The target is a DUF2945 domain-containing protein from Actinomadura bangladeshensis.

Target sequence: MEQFSVGDHVRWNSEAGYVEGVIIKKHTKDVEYKGHMRRCSKDDPQYEIQSDKTDHVAMHKGKALTKL

Starting antibody Fv, with its heavy chain (HC) and light chain (LC) each numbered sequentially: VH: QVQLVQSGAEVKKPGASVKVSCKASGYTFTNHTIHWVRQAPGQGLEWMGTILVLIDYKNYAQKFQGRVSMTRDTSTSTVYMELSSLRYEDTAVYYCARDYSEDDSDSPDDDTDALGYWGQGTLVTVSS VL: QSVLTQPASVSGSPGQSITISCTGTSSEVRNFNYISWYQQHPGKAPKLMIYEASKRPSGVSSRFSGSKSGNTASLTISGLQAEDEADYYCFSEAFVLVYVFGGGTKLTVL

Folding the sequences together gives this model.
């Protein structure tokens, strides 16, 4: 399936429309984030993305991302 | 073999800057993250910052924001930490460290948040 | 501010087991599944003993084990030996690519 690497430039859909950013971390194991368990595996990773335009870091599964 | 070799000890005056180098070998330099950690005499370990080498992405501990700069030179496989406006309490041993990869893998997908490989340390003494 | 709390010291006798705790603050500690532990002898660089809460790197004795429950991680050293006398630190990610050490624990083997 679609997998990405740290350093990839990606796009995803937000409430304000499409946003772009750079993957800064890839999670292939379950991660607890601010009290919520995020399920991750090598076959279904989640990614943290630094927004190009803001200080925001988003977390998304690969299905939500498009490589630019 | 992963090795991190740091520059030698430095003596600096208050108000000066110091730039410590960390030369990496034995792995793919851009696949991994380098951290800087210091230890003042008799004190614990203090994380200073991280550089994600591939994309030159850096995060610093809030305490050092505005005084620390971490850079890398991919042509020499070297990371640098520069600390400015030195004070007496900046006297410490400064370590570089690379993130640990499961089963000694070189793959960035096998990296962890742990610090598996350490430089030998660089003593920086701030003295009048 | 300090987000990882360790006892300042612990002690044990040769052959015994000891446990060192590392407790995070609830709102800012990201994930104790990723916590790691380091041993440091005087004058030496730290050595990774446990990663991802409970895993041992190659070459680390099985006398060292790690666990976690809630926001507390534990390092257990069984069959205590004189060379285990050292400082021990926990380490965790507080925010994405932002990290913190615990204050350290001096282990004395009596």
């Amino acid at each position: 399936m679609e997998q990405f690497s740290v350093g990839d430039h990606v796009r995803w859909n937000s409430e304000a429309g499409y946003v772009e950013g750079v993957i800064i971390k890839k999670h292939t194991k379950d991660v607890e984030y601010k009290g919520h368990m995020r399920r991750c595996s090598k076959d279904d990773p989640q990614y943290e993305i630094q927004s190009d335009k803001t200080d925001h870091v988003a977390m998304h599964k690969g299905k939500a991302l498009t490589k630019l | 073999q992963v090795q991190l070799v740091q520059s030698g000890a430095e003596v600096k005056k208050p108000g000066a800057s110091v730039k410590v180098s960390c030369k990496a070998s034995g792995y793919t330099f851009t696949n991994h993250t380098i951290h800087w950690v210091r230890q003042a005499p008799g004190q614990g370990l203090e994380w200073m910052g991280t550089i994600l080498v591939l994309i030159d992405y850096k995060n610093y501990a809030q305490k050092f924001q505005g005084r620390v700069s971490m850079t890398r030179d991919t042509s020499t496989s070297t990371v640098y930490m520069e600390l400015s406006s030195l004070r007496y309490e900046d006297t410490a041993v400064y370590y570089c460290a690379r993130d640990y990869s499961e089963d000694d893998s070189d793959s960035p997908d096998d990296d962890t948040d742990a610090l598996g490989y350490w430089g030998q340390g660089t003593l920086v003494t701030v003295s009048s | 501010q300090s987000v990882l709390t360790q006892p300042a010291s612990v002690s044990g006798s040769p052959g015994q087991s000891i446990t060192i705790s590392c407790t995070g603050t609830s709102s800012e500690v990201r994930n104790f599944n990723y916590i790691s532990w380091y041993q440091q002898h005087p004058g030496k660089a730290p050595k990774l003993m446990i990663y991802e809460a409970s895993k041992r790197p190659s070459g680390v004795s099985s006398r060292f084990s790690g666990s976690k429950s809630g926001n507390t991680a534990s390092l257990t050293i069984s069959g205590l030996q004189a060379e285990d006398e050292a400082d021990y630190y926990c380490f965790s990610e507080a925010f994405v690519l932002v990290y913190v050490f615990g204050g350290g624990t001096k282990l004395t083997v009596l």

All structures and binding effects described here were computed, and none was measured.

The first design combined HC L52Q with HC I55V and was predicted to bind far more weakly than its parent, the starting antibody. In CDR-H2, Leu52 had rested against the target's Val6 and Ile24, and Ile55 against its Gly7. After the swaps, the complex could not be modelled reliably. A polar glutamine and a shorter valine may have spoiled a nonpolar fit, but their effects could not be separated. The parent was kept.

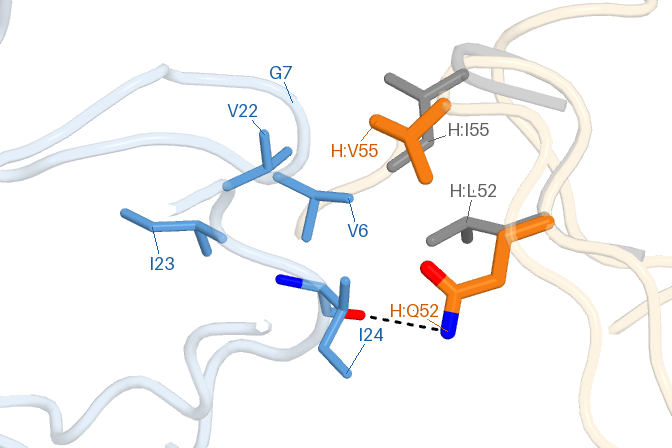
HC L52Q and HC I55V near the target's Val6, Gly7 and Ile24, with old side chains in gray, new ones in orange and target residues in blue. Each close-up shows one of several predicted models, with close polar atoms joined by dashes; the discussion ignores those that don't recur across predictions.

LC Y34I, in CDR-L1, came out ahead in the prediction. The tyrosine had made a hydrogen bond to the backbone of the target's Lys29, whereas the isoleucine had no lasting contact with the target. That bond was evidently dispensable, although the contacts did not explain the gain. This design became the parent.

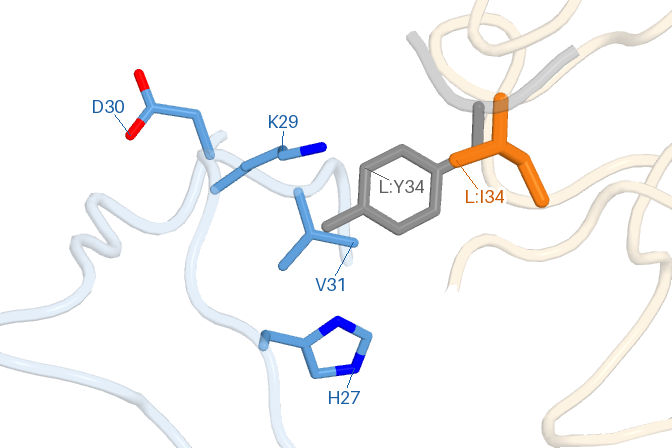
LC Y34I with the target's His27, Lys29, Asp30 and Val31.

With LC E52R, predicted binding was about unchanged. The CDR-L2 glutamate had lain against Lys29, in a target loop, and formed a salt bridge with it. Arginine still touched the lysine but brought a positive charge beside it. Tolerance of this reversal suggested that the salt bridge contributed little, as is common for ion pairs exposed to water. The swap was not carried forward.

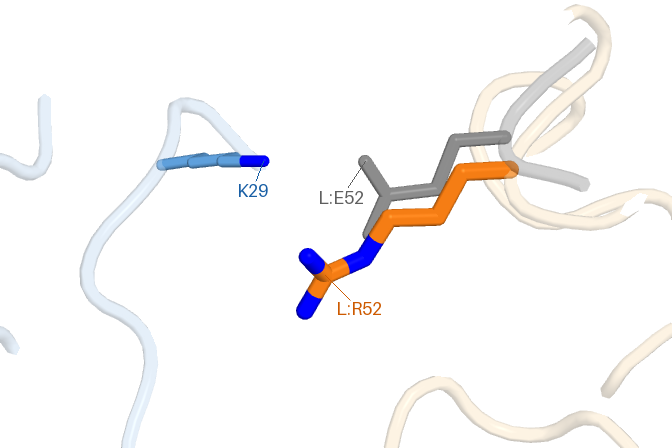
LC E52R beside the target's Lys29.

HC Y57F came out level with the parent in the prediction. In CDR-H2, Tyr57 had packed against the target's strand residues Ile24 and Gln50 and formed a hydrogen bond with the latter. Phenylalanine, which lacks the hydroxyl, kept the packing and lost the bond. The ring therefore seemed to be the useful part. The parent retained tyrosine.

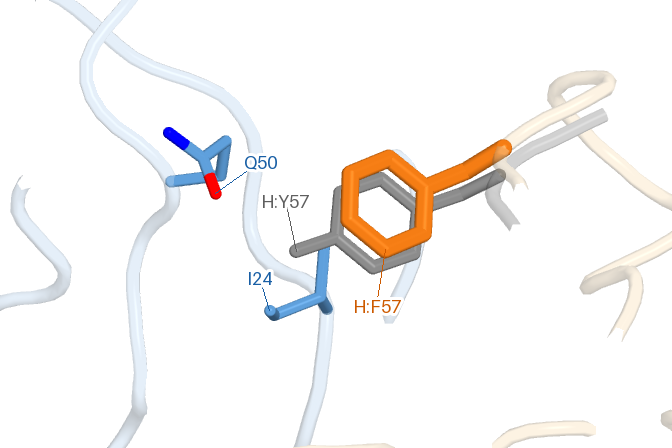
HC Y57F with the target's Ile24 and Gln50.

A design carrying HC L52V and LC E93Q was predicted to bind more weakly. The shorter HC Val52 only grazed the target's Val6 and no longer reached Ile24, which HC Ile55 now contacted. In CDR-L3, neutral Gln93 gave up the salt bridge to the target's Lys25 and merely brushed His27. HC Glu102 also lost its bridge to the target's Lys29, while LC Arg30 was no longer close to the like charge of Lys25. Reduced packing, lost charge pairing or both could have been responsible, and neither swap was kept.

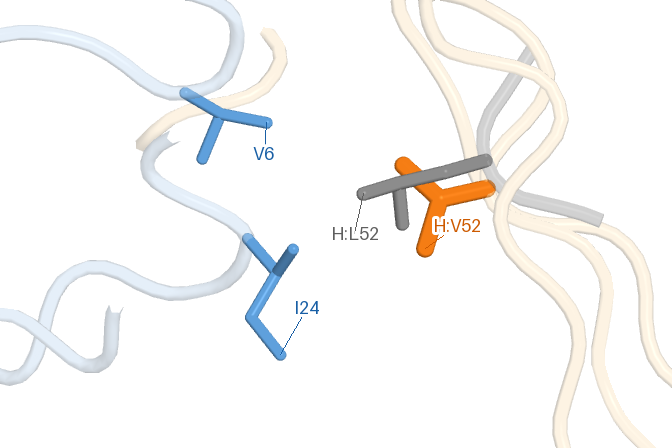
HC L52V near the target's Val6 and Ile24.

HC E102Y, in CDR-H3, made no appreciable difference to predicted binding. Glutamate had formed a salt bridge with the target's Lys29, and tyrosine lay against that residue instead. An aromatic ring can pack along the hydrocarbon stem of a lysine, which may have compensated for the missing charge. The parent stayed as it was.

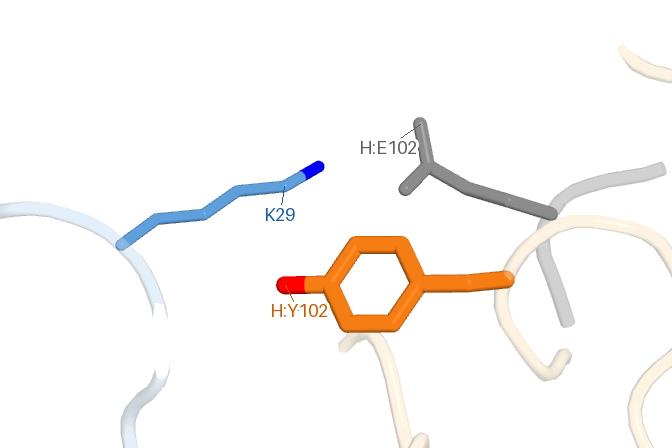
HC E102Y beside the target's Lys29.

The swap HC Y57E fell far behind in the prediction. Glutamate maintained none of the tyrosine's contacts with the target's Ile24 and Gln50, and LC Val96 lost its packing on Ile24 as well. Together with the tolerated phenylalanine, this suggested that the site needed a broad, largely nonpolar surface, which a flexible, charged side chain could not supply. The swap was discarded.

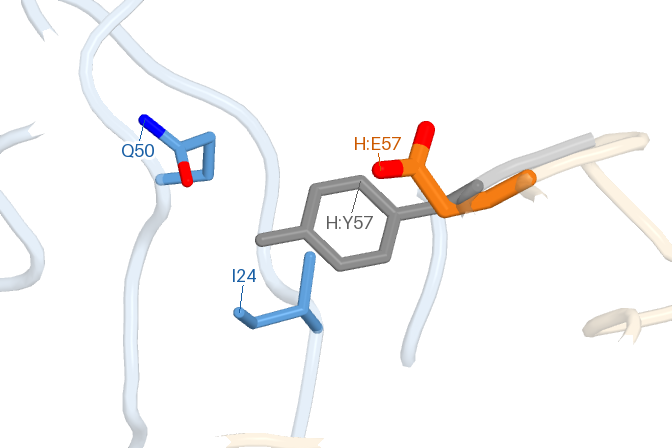
HC Y57E with the target's Ile24 and Gln50.

Pairing HC D113Q with LC Y99T gave a design predicted to bind much more weakly. Asp113, in CDR-H3, had formed a salt bridge with the target's Lys25, and glutamine offered only uncharged contact. In CDR-L3, Tyr99 had lightly touched the same lysine, while threonine made no consistent contact. LC Arg30 gained packing on the target's Tyr33. Loss of a negative charge at Lys25 was a plausible cause, but removing the tyrosine ring could also have disturbed the antibody's loops. Both swaps were dropped.

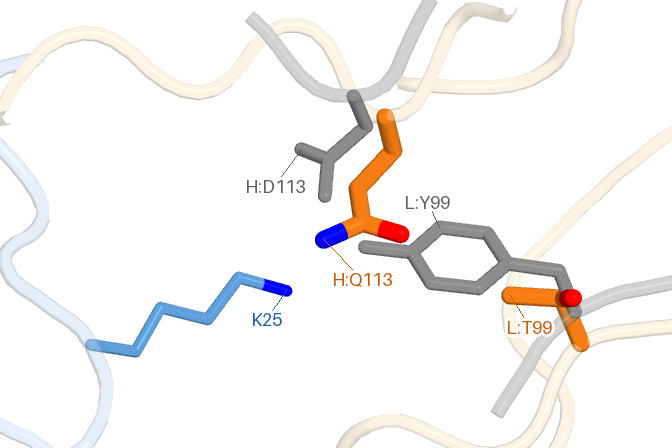
HC D113Q and LC Y99T around the target's Lys25.

HC Y57H together with HC D110Y came out behind in the prediction. Histidine still packed on the target's Ile24 and Gln50 but lacked the hydrogen bond to Gln50. In CDR-H3, the salt bridge from Asp110 to the target's Lys42 gave way to a glancing contact from tyrosine. Since phenylalanine had managed without the hydrogen bond, likelier causes were histidine's smaller, more polar ring or the change at HC position 110. The parent was retained.

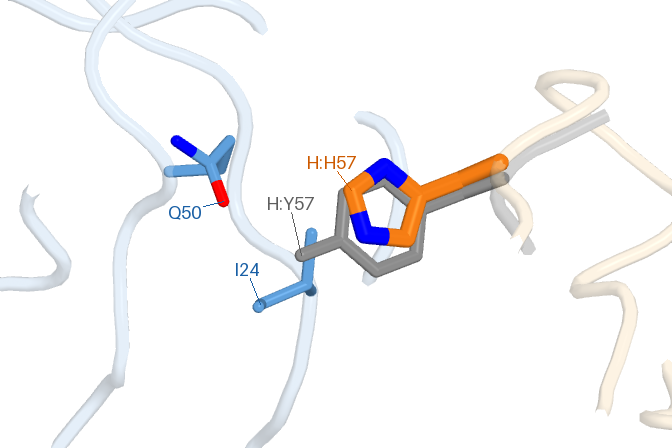
HC Y57H with the target's Ile24 and Gln50.

With LC R30Y, the antibody was predicted to bind more weakly. The CDR-L1 arginine had formed a salt bridge with the target's Glu48, despite lying near the positive Lys25. Tyrosine made a hydrogen bond to Glu48 and packed on the target's Tyr33. These neutral contacts apparently did not make up for the charge pair, even with the repulsion removed, so arginine stayed.

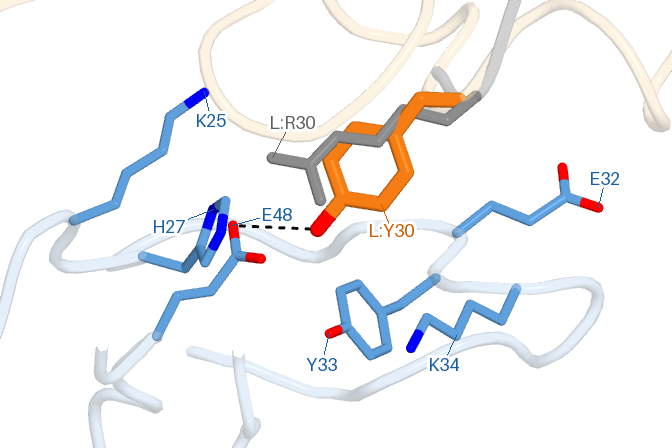
LC R30Y among the target's Lys25, Tyr33, Lys34 and Glu48.

HC E102K left the design far behind the parent in the prediction. The salt bridge to the target's Lys29 disappeared, the new lysine found no stable contact, and HC Asp109 lost its bridge to the target's Lys26. Tyrosine had shown that a negative charge was not essential here. A positive one, however, may have pushed CDR-H3 away from this lysine-rich stretch. The swap was set aside.

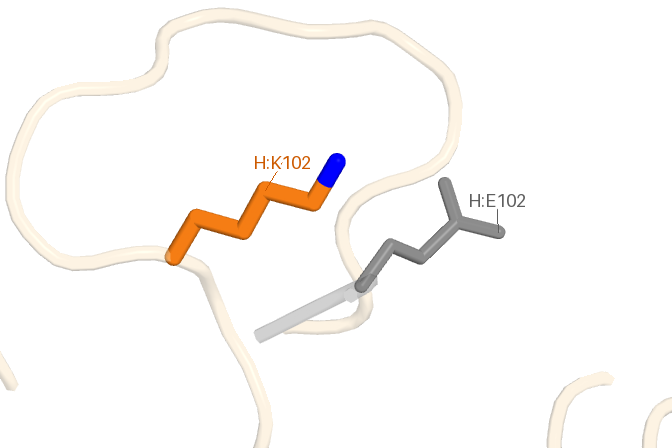
HC E102K, with the parent laid onto the new pose and no target residues drawn.

The combination of HC L52W and LC E52D was predicted to bind far more weakly. HC Leu52 had packed on the target's Val6 and Ile24, and LC Glu52 had paired with its Lys29, but the new design yielded no trustworthy pose to compare. Because LC position 52 had tolerated even arginine, crowding by the bulky tryptophan was the likelier explanation, though it was not tested alone. Neither swap was adopted.

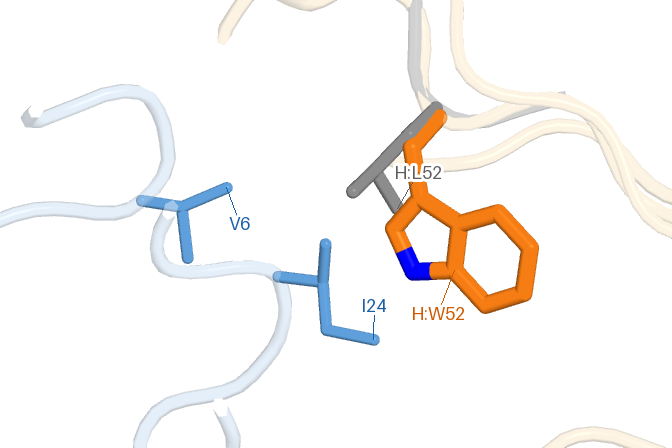
HC L52W near the target's Val6 and Ile24.

For HC D110N, the prediction was about the same as for the parent. Asparagine, similar in size to aspartate but uncharged, lost the salt bridge to the target's loop residue Lys42 and made no persistent contact in its place. Loss of this bridge alone therefore seemed unlikely to explain the earlier result with HC Y57H and HC D110Y. The parent kept aspartate.

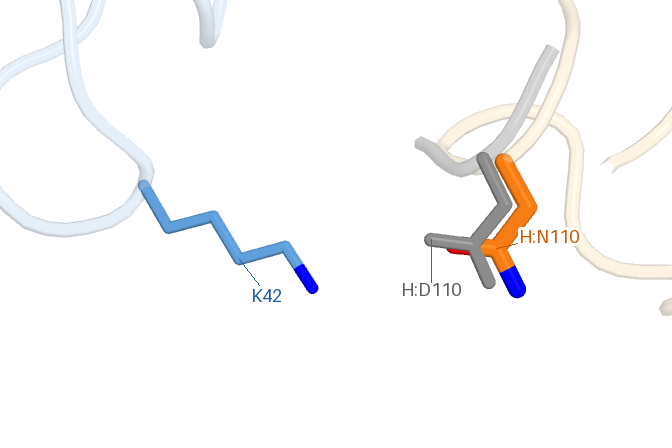
HC D110N with the target's Lys42.

LC V96I and LC L97G, neighbors in CDR-L3, together left predicted binding roughly unchanged. Val96 had packed on the target's Ile24, Lys25, Glu48 and Val57. Isoleucine kept Val57 but otherwise shifted to Tyr33 and Lys34. Glycine lost the leucine's packing on the target's Ile24 and Lys25, while LC Tyr99 gained a hydrogen bond to Lys25. The loop seemed to have traded one set of contacts for a comparable one, and the parent was not replaced.

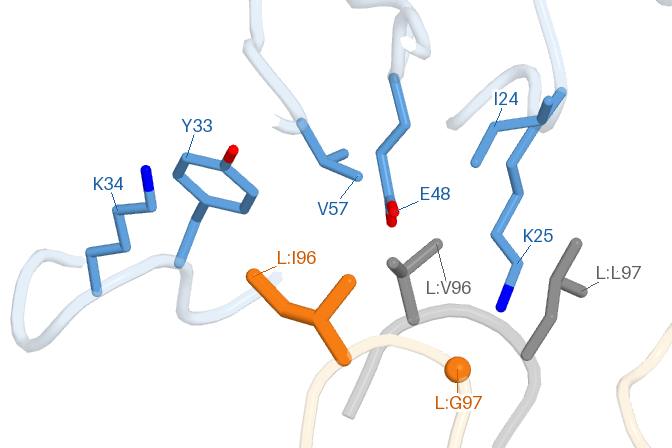
LC V96I and LC L97G with the target's Ile24, Lys25, Tyr33, Lys34, Glu48 and Val57.

A design with LC R30H and LC V96E came out far behind in the prediction. His30 packed on the target's Tyr33 and Lys34 but lacked the arginine's bridge to Glu48. Glu96 left the target's Ile24, Lys25 and Glu48, kept Val57, and gained packing and a hydrogen bond with Tyr33 and a salt bridge with Lys34. LC Glu93 now lay near the like charge of the target's Glu48. Removing that acid's positive partner while adding negative charge nearby may have outweighed the new contacts. The pair was not kept.

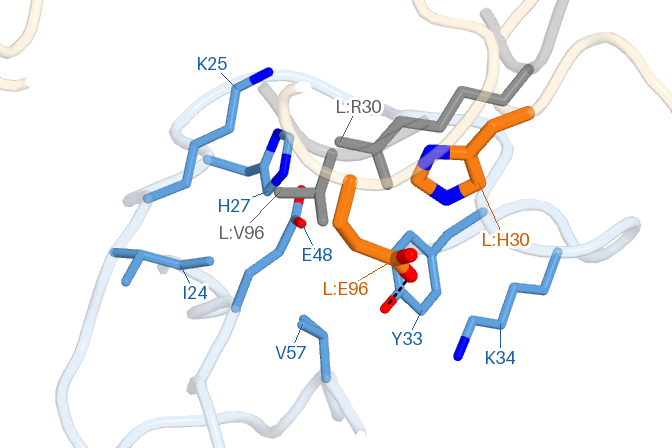
LC R30H and LC V96E with the target's Ile24, Tyr33, Lys34, Glu48 and Val57.

LC N31S combined with LC V96I was predicted to bind more tightly and became the parent. In CDR-L1, serine only skimmed the target's Val31 and Glu32, as asparagine had. With LC Leu97 present, Ile96 kept the valine's contacts with the target's Ile24, Lys25, Glu48 and Val57. Its extra carbon may have filled this site better, but the contacts were unchanged and neither swap was tested alone.

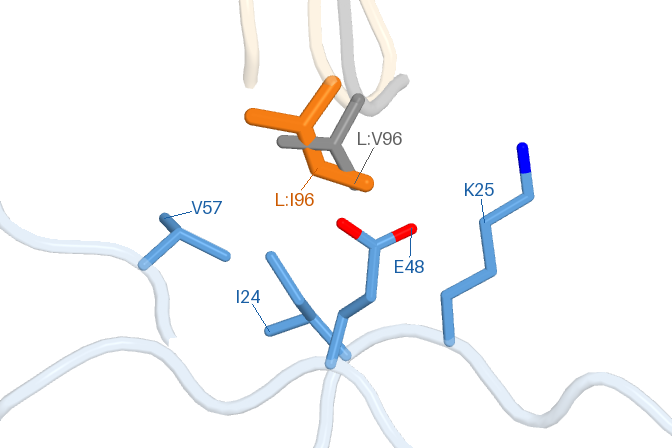
LC V96I against the target's Ile24, Lys25, Glu48 and Val57.

That design was the best overall. It carried LC N31S, Y34I and V96I with an unaltered HC, and it came out ahead of the starting antibody in the prediction, with a confidently modelled interface.

Final sequence: VH: QVQLVQSGAEVKKPGASVKVSCKASGYTFTNHTIHWVRQAPGQGLEWMGTILVLIDYKNYAQKFQGRVSMTRDTSTSTVYMELSSLRYEDTAVYYCARDYSEDDSDSPDDDTDALGYWGQGTLVTVSS VL: QSVLTQPASVSGSPGQSITISCTGTSSEVRSFNIISWYQQHPGKAPKLMIYEASKRPSGVSSRFSGSKSGNTASLTISGLQAEDEADYYCFSEAFILVYVFGGGTKLTVL

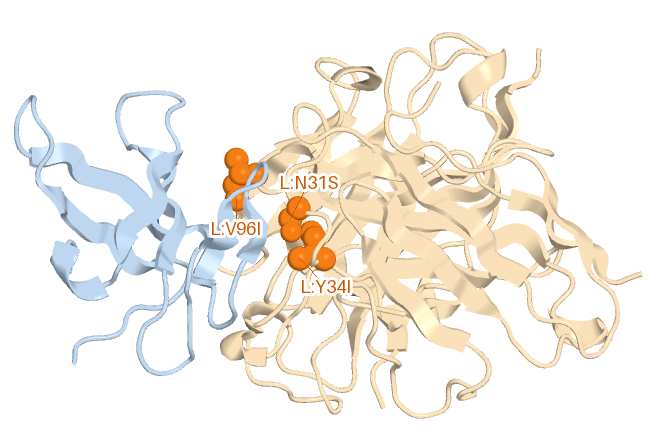
The whole final complex, with the target in pale blue, the antibody in pale orange and the side chains that differ from the start as orange spheres.

The predictions favored nonpolar packing around the target's Ile24, supplied by leucine at HC 52, tyrosine or phenylalanine at HC 57, and isoleucine at LC 96 beside LC Leu97. They also favored retaining HC Asp113 and LC Glu93 against the target's Lys25 and LC Arg30 against its Glu48, although only the arginine was tested alone. Isoleucine was preferred to tyrosine at LC 34. The salt bridges to the target's loop residues Lys29 and Lys42 could each be given up individually with little predicted cost.

The clearest swaps to avoid were glutamate at HC 57, lysine at HC 102 and tyrosine at LC 30. Replacing HC Leu52 with a smaller, larger or polar residue, or placing an acid at LC 96, also accompanied weaker predicted binding, though always alongside another swap.